# Refining a nanobody against an SH3 domain-binding protein, mutation by mutation

The target is SH3 domain-binding glutamic acid-rich-like protein 2 from Bos taurus.

Target sequence: MVIRVFLASSSGFVAIKKKQQDVVRFLEANKIEFEEVDITMSEEQRQWMYKNIPPEKKPAQGNPLPPQIFNDDQYCGDYDSFFESKESNTVFSFLGLKSQLASKAES

Starting nanobody (VHH) sequence: EVQLVESGGGLVQPGRSLTLSCAASGSTISTFRMGWYRQAPGKQRELVAAIFYEKINYADSVKGRFTISRDNAKNSIYLQMNSLRPEDTALYYCARISILSGRALYWGQGTQVTVSS

Backbone model:
């Protein structure tokens, strides 16, 4: 079980850069194991991301924008969903992870 | 969970060469940003070289002397160190580096390089 953050390693849009950084910084600060999956350097990974976001979660126009968050192959959500999960204190459920308290107690 | 194991360190005379190896297991590293750090006694760890696909960068102090490379078939990275100097003496670490933040996320145990007469 590994959290995967699909991201663009090279983006001209400041908003995308900031959103990606916010996700990664949160995972680092909470000691959550994750992998960064670059869609700039890998067409294969970009196409996988497009195909594996549920159709009802895709934007009405254009392609899904990074960051996109998965737990292994299971879609968790985009940046807006991630942000809302932090605001409602449900981020670990959003990521499909067990309670942070249980993880700390085991360390 | 990525495991990183460094090897190839040793005691060498100034001006000689060494090749360090880092074997990874638990994950394929071909899509990761990987690098070499070093820590001299009493100093902070510093980035020596990093590789991400075709993109390579070096610390100024090692440019022209050190070469980082990756062998995806062996799931390994290497550091070829030429024209070694006493100031290159350090514990050398292999690391997986965040693509966005530039911070090391995982470290190996390190391999010692000592350059002295």
């Amino acid at each position: 079980m590994v959290i995967r953050v699909f991201l663009a390693s090279s983006s001209g849009f400041v908003a995308i850069k900031k959103k990606q950084q916010d996700v990664v910084r949160f995972l680092e600060a909470n000691k959550i194991e994750f992998e960064e999956v670059d869609i700039t350097m890998s067409e294969e990974q970009r196409q996988w991301m497009y195909k594996n976001i549920p159709p009802e979660k895709k934007p009405a126009q254009g392609n899904p924008l990074p960051p996109q968050i998965f737990n292994d192959d299971q879609y968790c959500g985009d940046y807006d969903s991630f942000f809302e999960s932090k605001e409602s204190n449900t981020v670990f459920s959003f990521l499909g992870l067990k309670s942070q308290l249980a993880s700390k107690a085991e360390s | 969970e990525v495991q990183l194991v460094e090897s190839g360190g040793g005691l060498v005379q100034p001006g000689r060469s060494l090749t360090l190896s880092c074997a990874a297991s638990g994950s394929t590293i071909s899509t990761f940003r990987m690098g070499w750090y070093r820590q001299a006694p009493g100093k902070q760890r510093e980035l020596v070289a990093a590789i991400f696909y075709e993109k390579i960068n070096y610390a100024d102090s090692v440019k022209g002397r050190f070469t980082i490379s990756r062998d995806n078939a062996k799931n390994s990275i290497y550091l070829q160190m030429n024209s070694l100097r006493p100031e290159d003496t350090a514990l050398y670490y292999c690391a997986r580096i965040s693509i966005l933040s530039g911070r090391a996320l995982y470290w190996g145990q390190g391999t010692q390089v000592t350059v002295s007469s």

Residues are numbered sequentially along each chain, not by an antibody scheme. All structures and outcomes here are computed rather than measured, so real binding may differ.

The site centers on an acidic target strand carrying E35, E36 and D38. Nearby are a helix bearing Q20, V24 and E28, and loops presenting E33, F34 and M41. The nanobody's CDR3 makes backbone hydrogen bonds to target E36 and reaches the helix, CDR1 meets target E35, and CDR2 rests on target D38 and M41.

Each trial mutates the baseline, meaning the best binder so far, and is judged against it.

## Trial 1: Position 32

The first mutation is F to L at position 32 in CDR1, where the ring lies against target E35. Predicted affinity is essentially unaltered, and the baseline stays.

L32 only grazes target E35 and E36. Elsewhere, binder V2 gains contact with target E33, while binder R103 loses its salt bridge to target E28. These changes may offset each other.

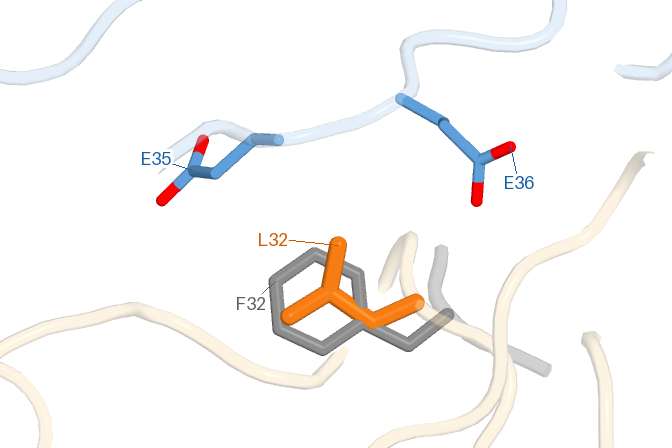
F to L at position 32 beside target E35 and E36, with the old side chain in gray, the new one in orange and target residues in blue. Throughout, dashed lines are the polar contacts of just the one model drawn; only those that persist from model to model count as bonds in the text.

## Trial 2: Position 96

R to M at position 96 replaces a CDR3 arginine that hydrogen bonds to the backbone of target F34. The variant is expected to bind more weakly than the baseline and is set aside.

M96 finds no lasting partner, and the backbone hydrogen bond from binder L100 to target E36 disappears. Methionine's side chain cannot donate a hydrogen bond, so the loop probably loses an anchor.

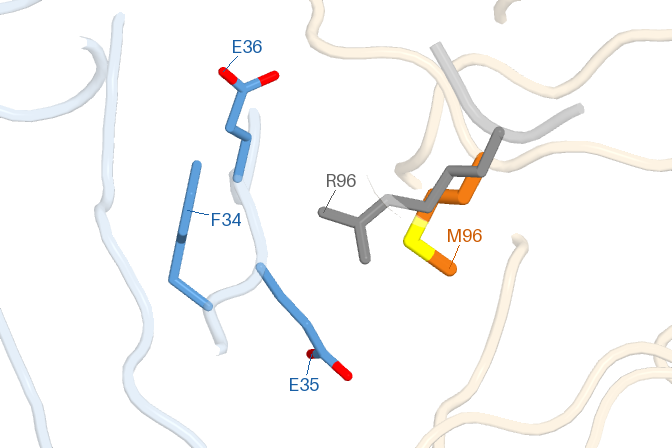
R to M at position 96, with target F34, E35 and E36.

## Trial 3: Positions 55 and 103

This trial pairs K to F at position 55 with R to H at position 103. In CDR2, K55 brushes target M41; in CDR3, R103 forms a salt bridge with target E28. The computed verdict is strongly destabilizing for binding, and neither mutation is kept.

The binder can no longer be placed reliably. A shorter, mostly neutral histidine would plausibly lose the salt bridge, but either mutation could be responsible.

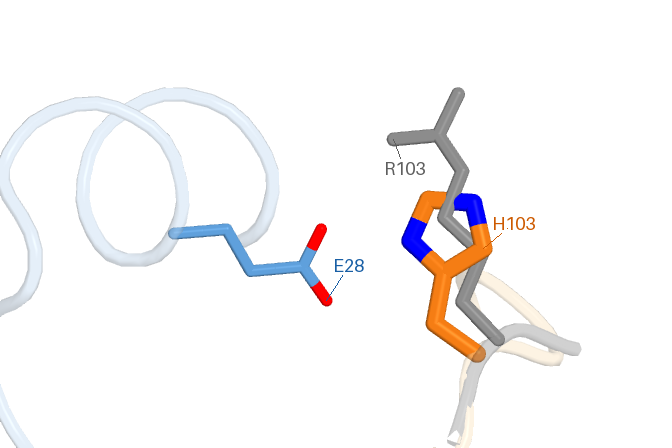
R to H at position 103, with target E28.

## Trial 4: Positions 32 and 96

F to H at position 32 comes with R to K at position 96. The old residues touch target E35 and the backbone of target F34, respectively. Modelled affinity is about the same, so the baseline stands.

H32 hydrogen bonds to target E35 and the backbone of target E36, whereas K96 loses the arginine's bond and merely skims target E35. A gain at one position may balance a loss at the other.

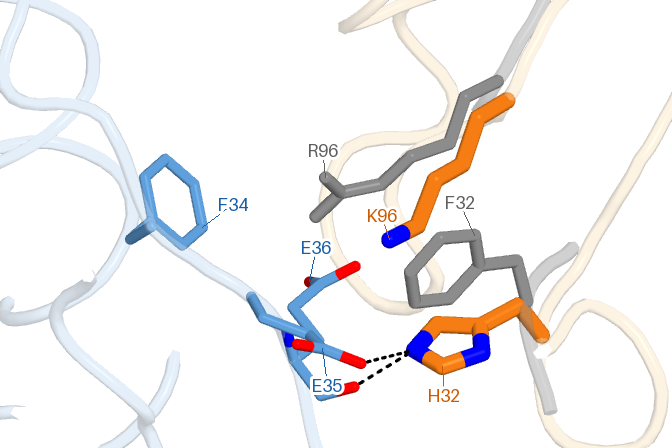
F to H at position 32 and R to K at position 96, with target F34, E35 and E36.

## Trial 5: Position 98

S to Y at position 98 enlarges a CDR3 residue that hydrogen bonds to target E36. Binding is predicted to be weaker than the baseline's, and serine stays.

Y98 lies against target F34 and E36 without that bond. Binder F32 loses contact with target E35, and binder F52 with target M41, suggesting that the rigid ring fits at the expense of the other loops.

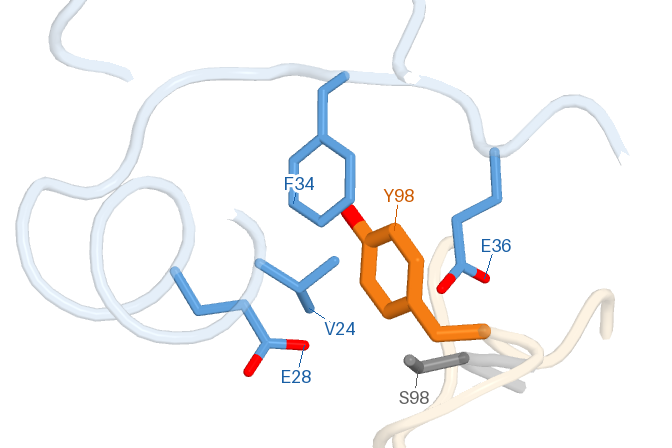
S to Y at position 98, with target V24, E28, F34 and E36.

## Trial 6: Positions 32 and 52

The mutations are F to R at position 32 and F to H at position 52. Binder F32 touches target E35, while F52 in CDR2 covers target D38 and M41. The pair is computed to destabilize binding and is dropped.

No dependable arrangement of the complex emerges. Arginine might seem suited to an acidic strand, but exchanging two nonpolar rings for polar groups may cost more packing than the charge repays.

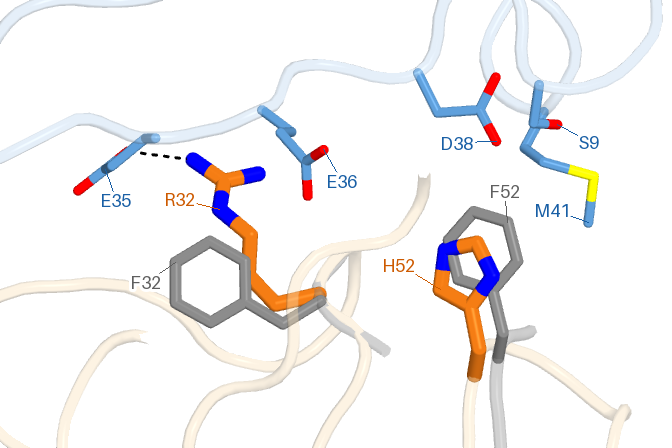
F to R at position 32 and F to H at position 52, with target E35, E36, D38 and M41.

## Trial 7: Positions 52 and 101

F to L at position 52 accompanies S to T at position 101. Binder F52 rests on target D38 and M41, and S101 in CDR3 hydrogen bonds to target E28. Predicted affinity is severely compromised, leaving the baseline in place.

The binder's placement becomes uncertain, so contacts offer no explanation. Losing the flat ring could matter, as could adding a branch near the CDR3 backbone.

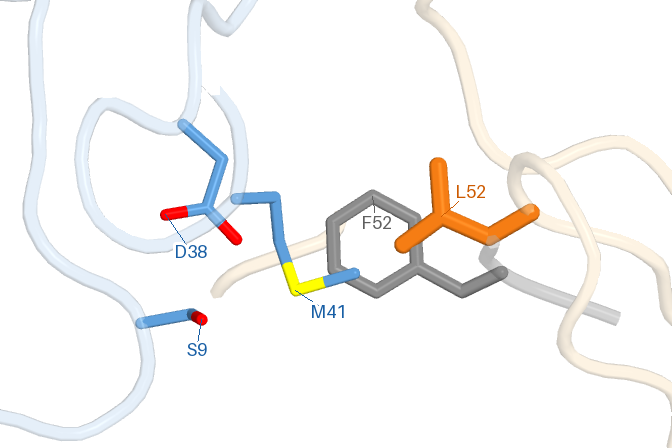
F to L at position 52, with target S9, D38 and M41.

## Trial 8: Position 101

S to F at position 101 exchanges the hydroxyl that bonds to target E28 for an aromatic ring. The variant is expected to bind far more strongly and becomes the baseline.

F101 spreads across Q21, V24 and R25 on the target helix. Valine and the carbon stems of glutamine and arginine offer nonpolar surface, and burying it probably outweighs the lost hydrogen bond. Even a polar-looking helix can seat a ring.

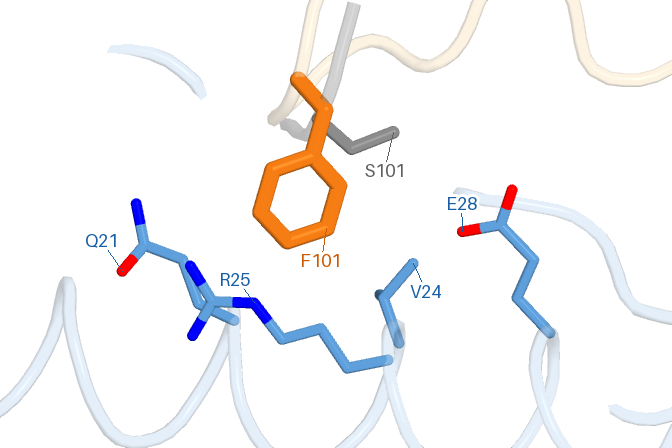
S to F at position 101, with target Q21, V24, R25 and E28.

## Trial 9: Position 101

F to N at position 101 puts a small amide in place of the ring on target Q21, V24 and R25. The modelled verdict is strongly destabilizing for binding, so F101 is retained.

The complex has no trustworthy geometry to inspect. Since serine and asparagine both fare much worse than phenylalanine, this position appears to reward broad nonpolar contact.

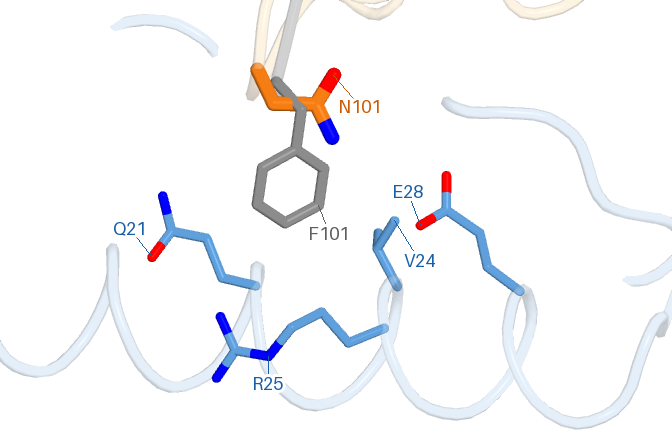
F to N at position 101, with target Q21, V24, R25 and E28.

## Trial 10: Positions 52 and 98

F to Y at position 52 is combined with S to R at position 98. Binder F52 contacts target D38 and M41, and binder S98 bonds to target E36. Predicted affinity is roughly unaltered, and the pair is not adopted.

Y52 adds a hydrogen bond to target D38, and R98 forms salt bridges with target E28 and E36. However, binder S27 and F32 let go of target E35, and binder R103 sits near the similarly charged target R25. These costs may cancel the gains.

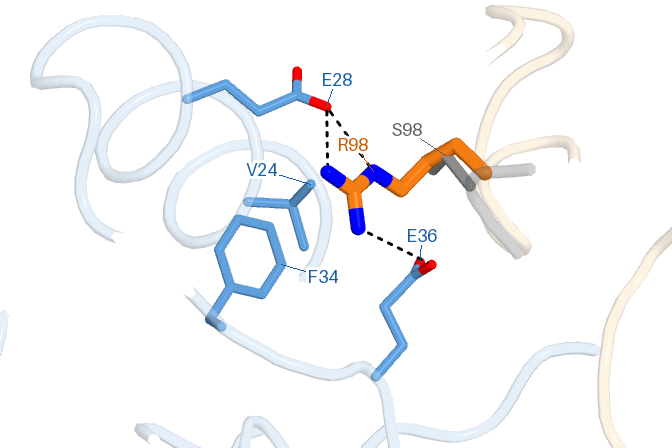
S to R at position 98, with target V24, E28, F34 and E36.

## Trial 11: Position 97

I to D at position 97 alters a CDR3 residue in only glancing contact with target E36. Expected binding is on par with the baseline, which is kept.

D97 is just as marginal a contact. The acidic target probably tolerates the added negative charge because this side chain hardly engages it.

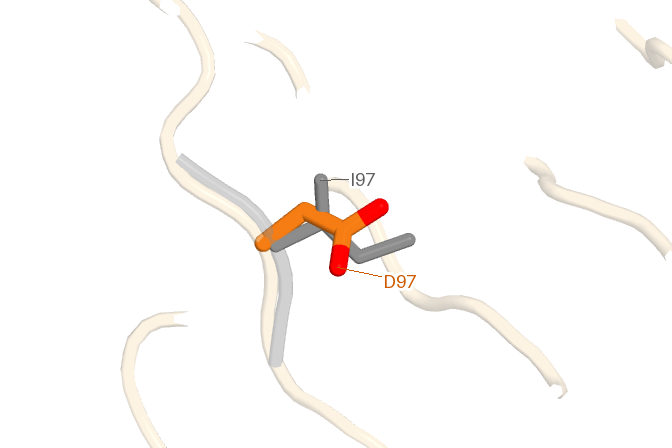
I to D at position 97, with no target residue near enough to draw.

## Trial 12: Positions 33 and 98

R to Y at position 33 joins S to R at position 98. In CDR1, R33 has no consistent target partner, while binder S98 bonds to target E36. The computed verdict is slightly stabilizing for binding, and both mutations enter the baseline.

The binder shifts on the target. Y33 meets target M41, and R98 bridges target E28 and E36 while leaning on target F34. Binder T31 now bonds to target E35, and binder F52 reaches target V37. Charge pairing and new packing may both help, but neither mutation is tested alone.

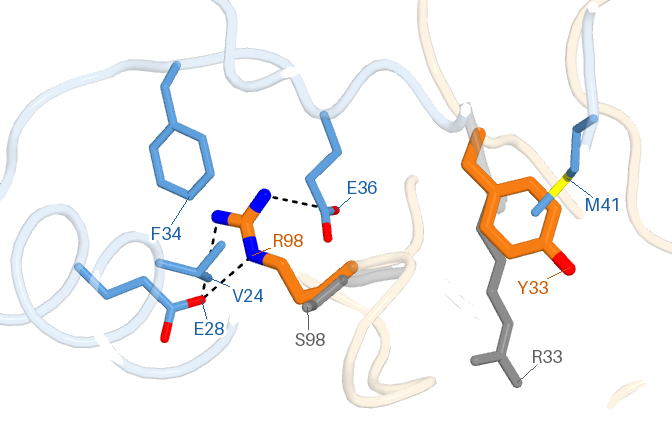
R to Y at position 33 and S to R at position 98, with target E28, F34, E36 and M41.

## Trial 13: Positions 98 and 100

R to S at position 98 is paired with L to I at position 100, both in CDR3. R98 bridges target E28 and E36, and the L100 side chain touches target Q20, Q21 and V24. Modelled affinity is compromised, so the baseline holds.

S98 offers a hydrogen bond to target E36 in place of the salt bridges. I100 keeps its backbone bond but trades target Q20 and V24 for target L7, and binder Y33 leaves target M41. Lost charge pairing, poorer helix packing or both could account for the decline.

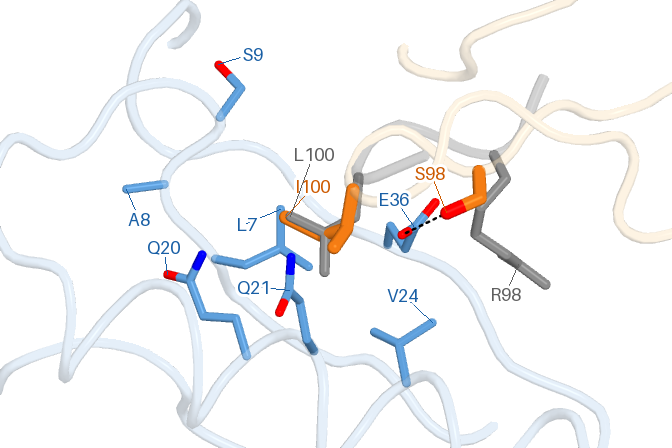
R to S at position 98 and L to I at position 100, with target L7, Q20, Q21, V24 and E36.

## Trial 14: Position 99

I to V at position 99 trims one carbon from a CDR3 side chain touching target E36, D38 and M41. The variant is predicted to bind far more weakly and is discarded.

V99 keeps the backbone bond to target E36 but no longer reaches target M41. Binder Y33 also loses that methionine, and binder T31 and L32's forerunner, F32, both lose target E35. Isoleucine's bulk may therefore help hold CDR1 in position.

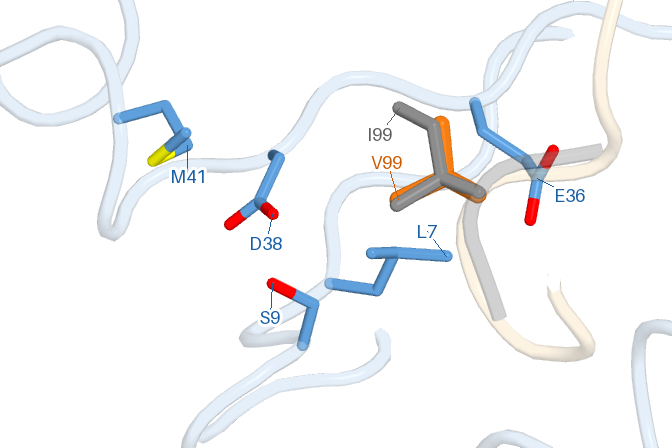
I to V at position 99, with target E36, D38 and M41.

## Trial 15: Position 52

F to K at position 52 replaces the ring lying over target V37, D38 and M41. The change is computed to destabilize binding greatly, and F52 remains.

K52 bonds to the backbone of target E36 and still touches target M41, but forms no salt bridge with target D38. Binder F32, Y33 and Y53 all lose contacts. A flexible, charged chain seems a poor substitute for the ring's broad face.

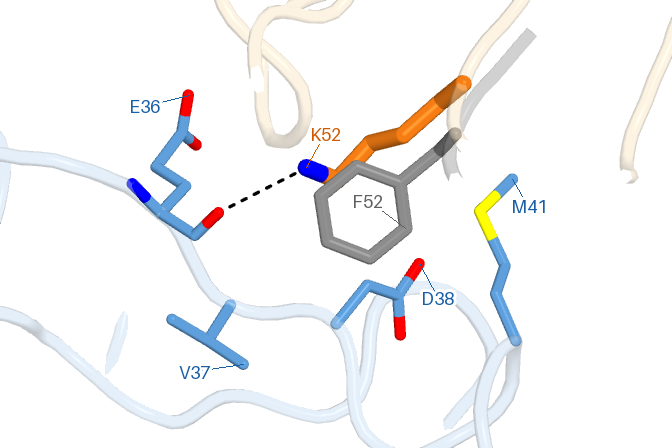
F to K at position 52, with target E36, V37, D38 and M41.

## Trial 16: Position 32

F to L at position 32 is now tried on the current baseline, where the ring still lies against target E35. Predicted affinity is improved, and the variant becomes the baseline.

L32 rests on the same glutamate, so the contacts do not explain the gain. This mutation is neutral in trial 1; the intervening changes and shifted binder may make a smaller side chain fit better.

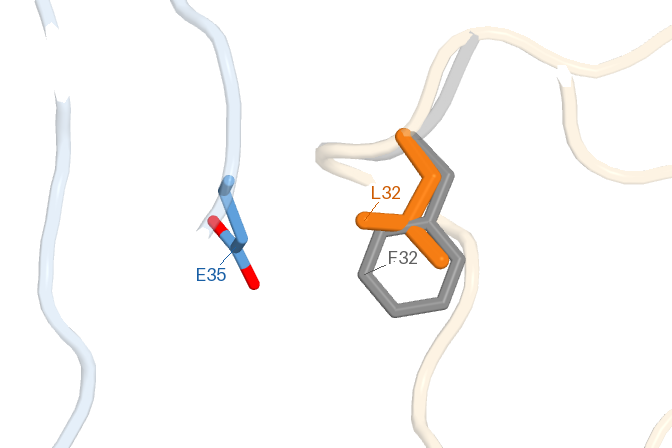
F to L at position 32, with target E35.

## Trial 17: Position 31

T to N at position 31 changes a CDR1 residue that hydrogen bonds to target E35. The variant is expected to bind about as well as the baseline, and threonine stays.

N31 loses the bond and only brushes target E35 and E36. That bond probably adds little, perhaps because water can satisfy the same groups.

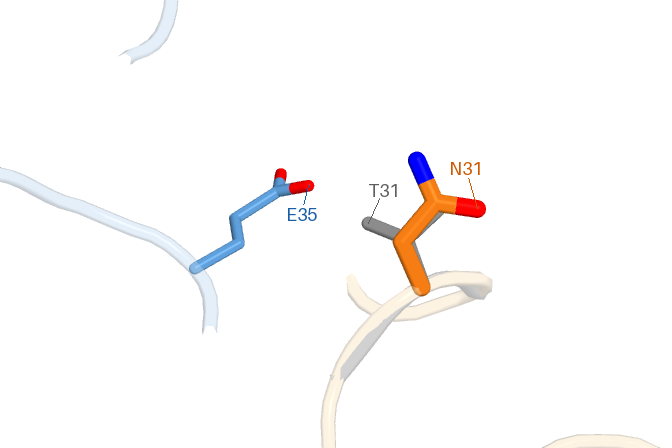
T to N at position 31, with target E35.

## The resulting design and what the target wants

The best design comes from trial 16 and is predicted to bind far better than the start. It carries F to L at position 32, R to Y at position 33, S to R at position 98 and S to F at position 101.

Final sequence: EVQLVESGGGLVQPGRSLTLSCAASGSTISTLYMGWYRQAPGKQRELVAAIFYEKINYADSVKGRFTISRDNAKNSIYLQMNSLRPEDTALYYCARIRILFGRALYWGQGTQVTVSS

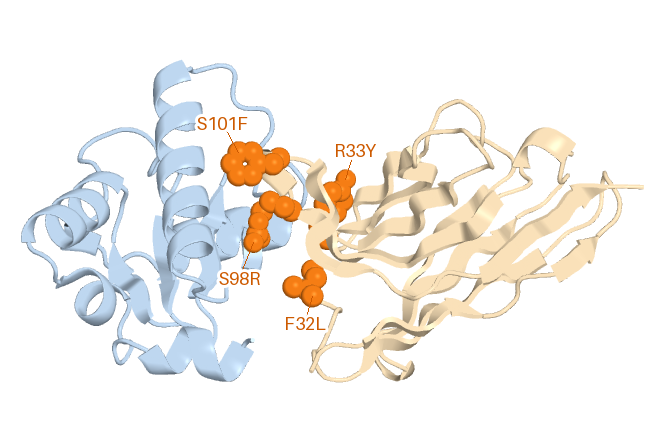
The whole final complex, with the target in pale blue, the binder in pale orange and side chains that differ from the start as orange spheres.

The predictions favor a CDR3 that combines nonpolar packing with well-placed positive charge. The clearest gain is an aromatic ring at binder position 101, against target Q21, V24 and R25. Beside it, binder L100 packs against the helix and binder I99 against the strand, both making backbone bonds to target E36. Arginine at position 96 holds target E33 and the backbone of target F34. Arginines at 98 and 103 pair with target glutamates, although their support comes only from combined mutations.

Around target M41, the predictions favor aromatic residues at binder position 52 and, less certainly, 33. Leucine at 32 helps in the later baseline, while positions 31 and 97 tolerate the replacements tried. The changes to avoid are a small polar residue at 101, a shorter side chain at 99, tyrosine at 98, methionine at 96 and lysine at 52.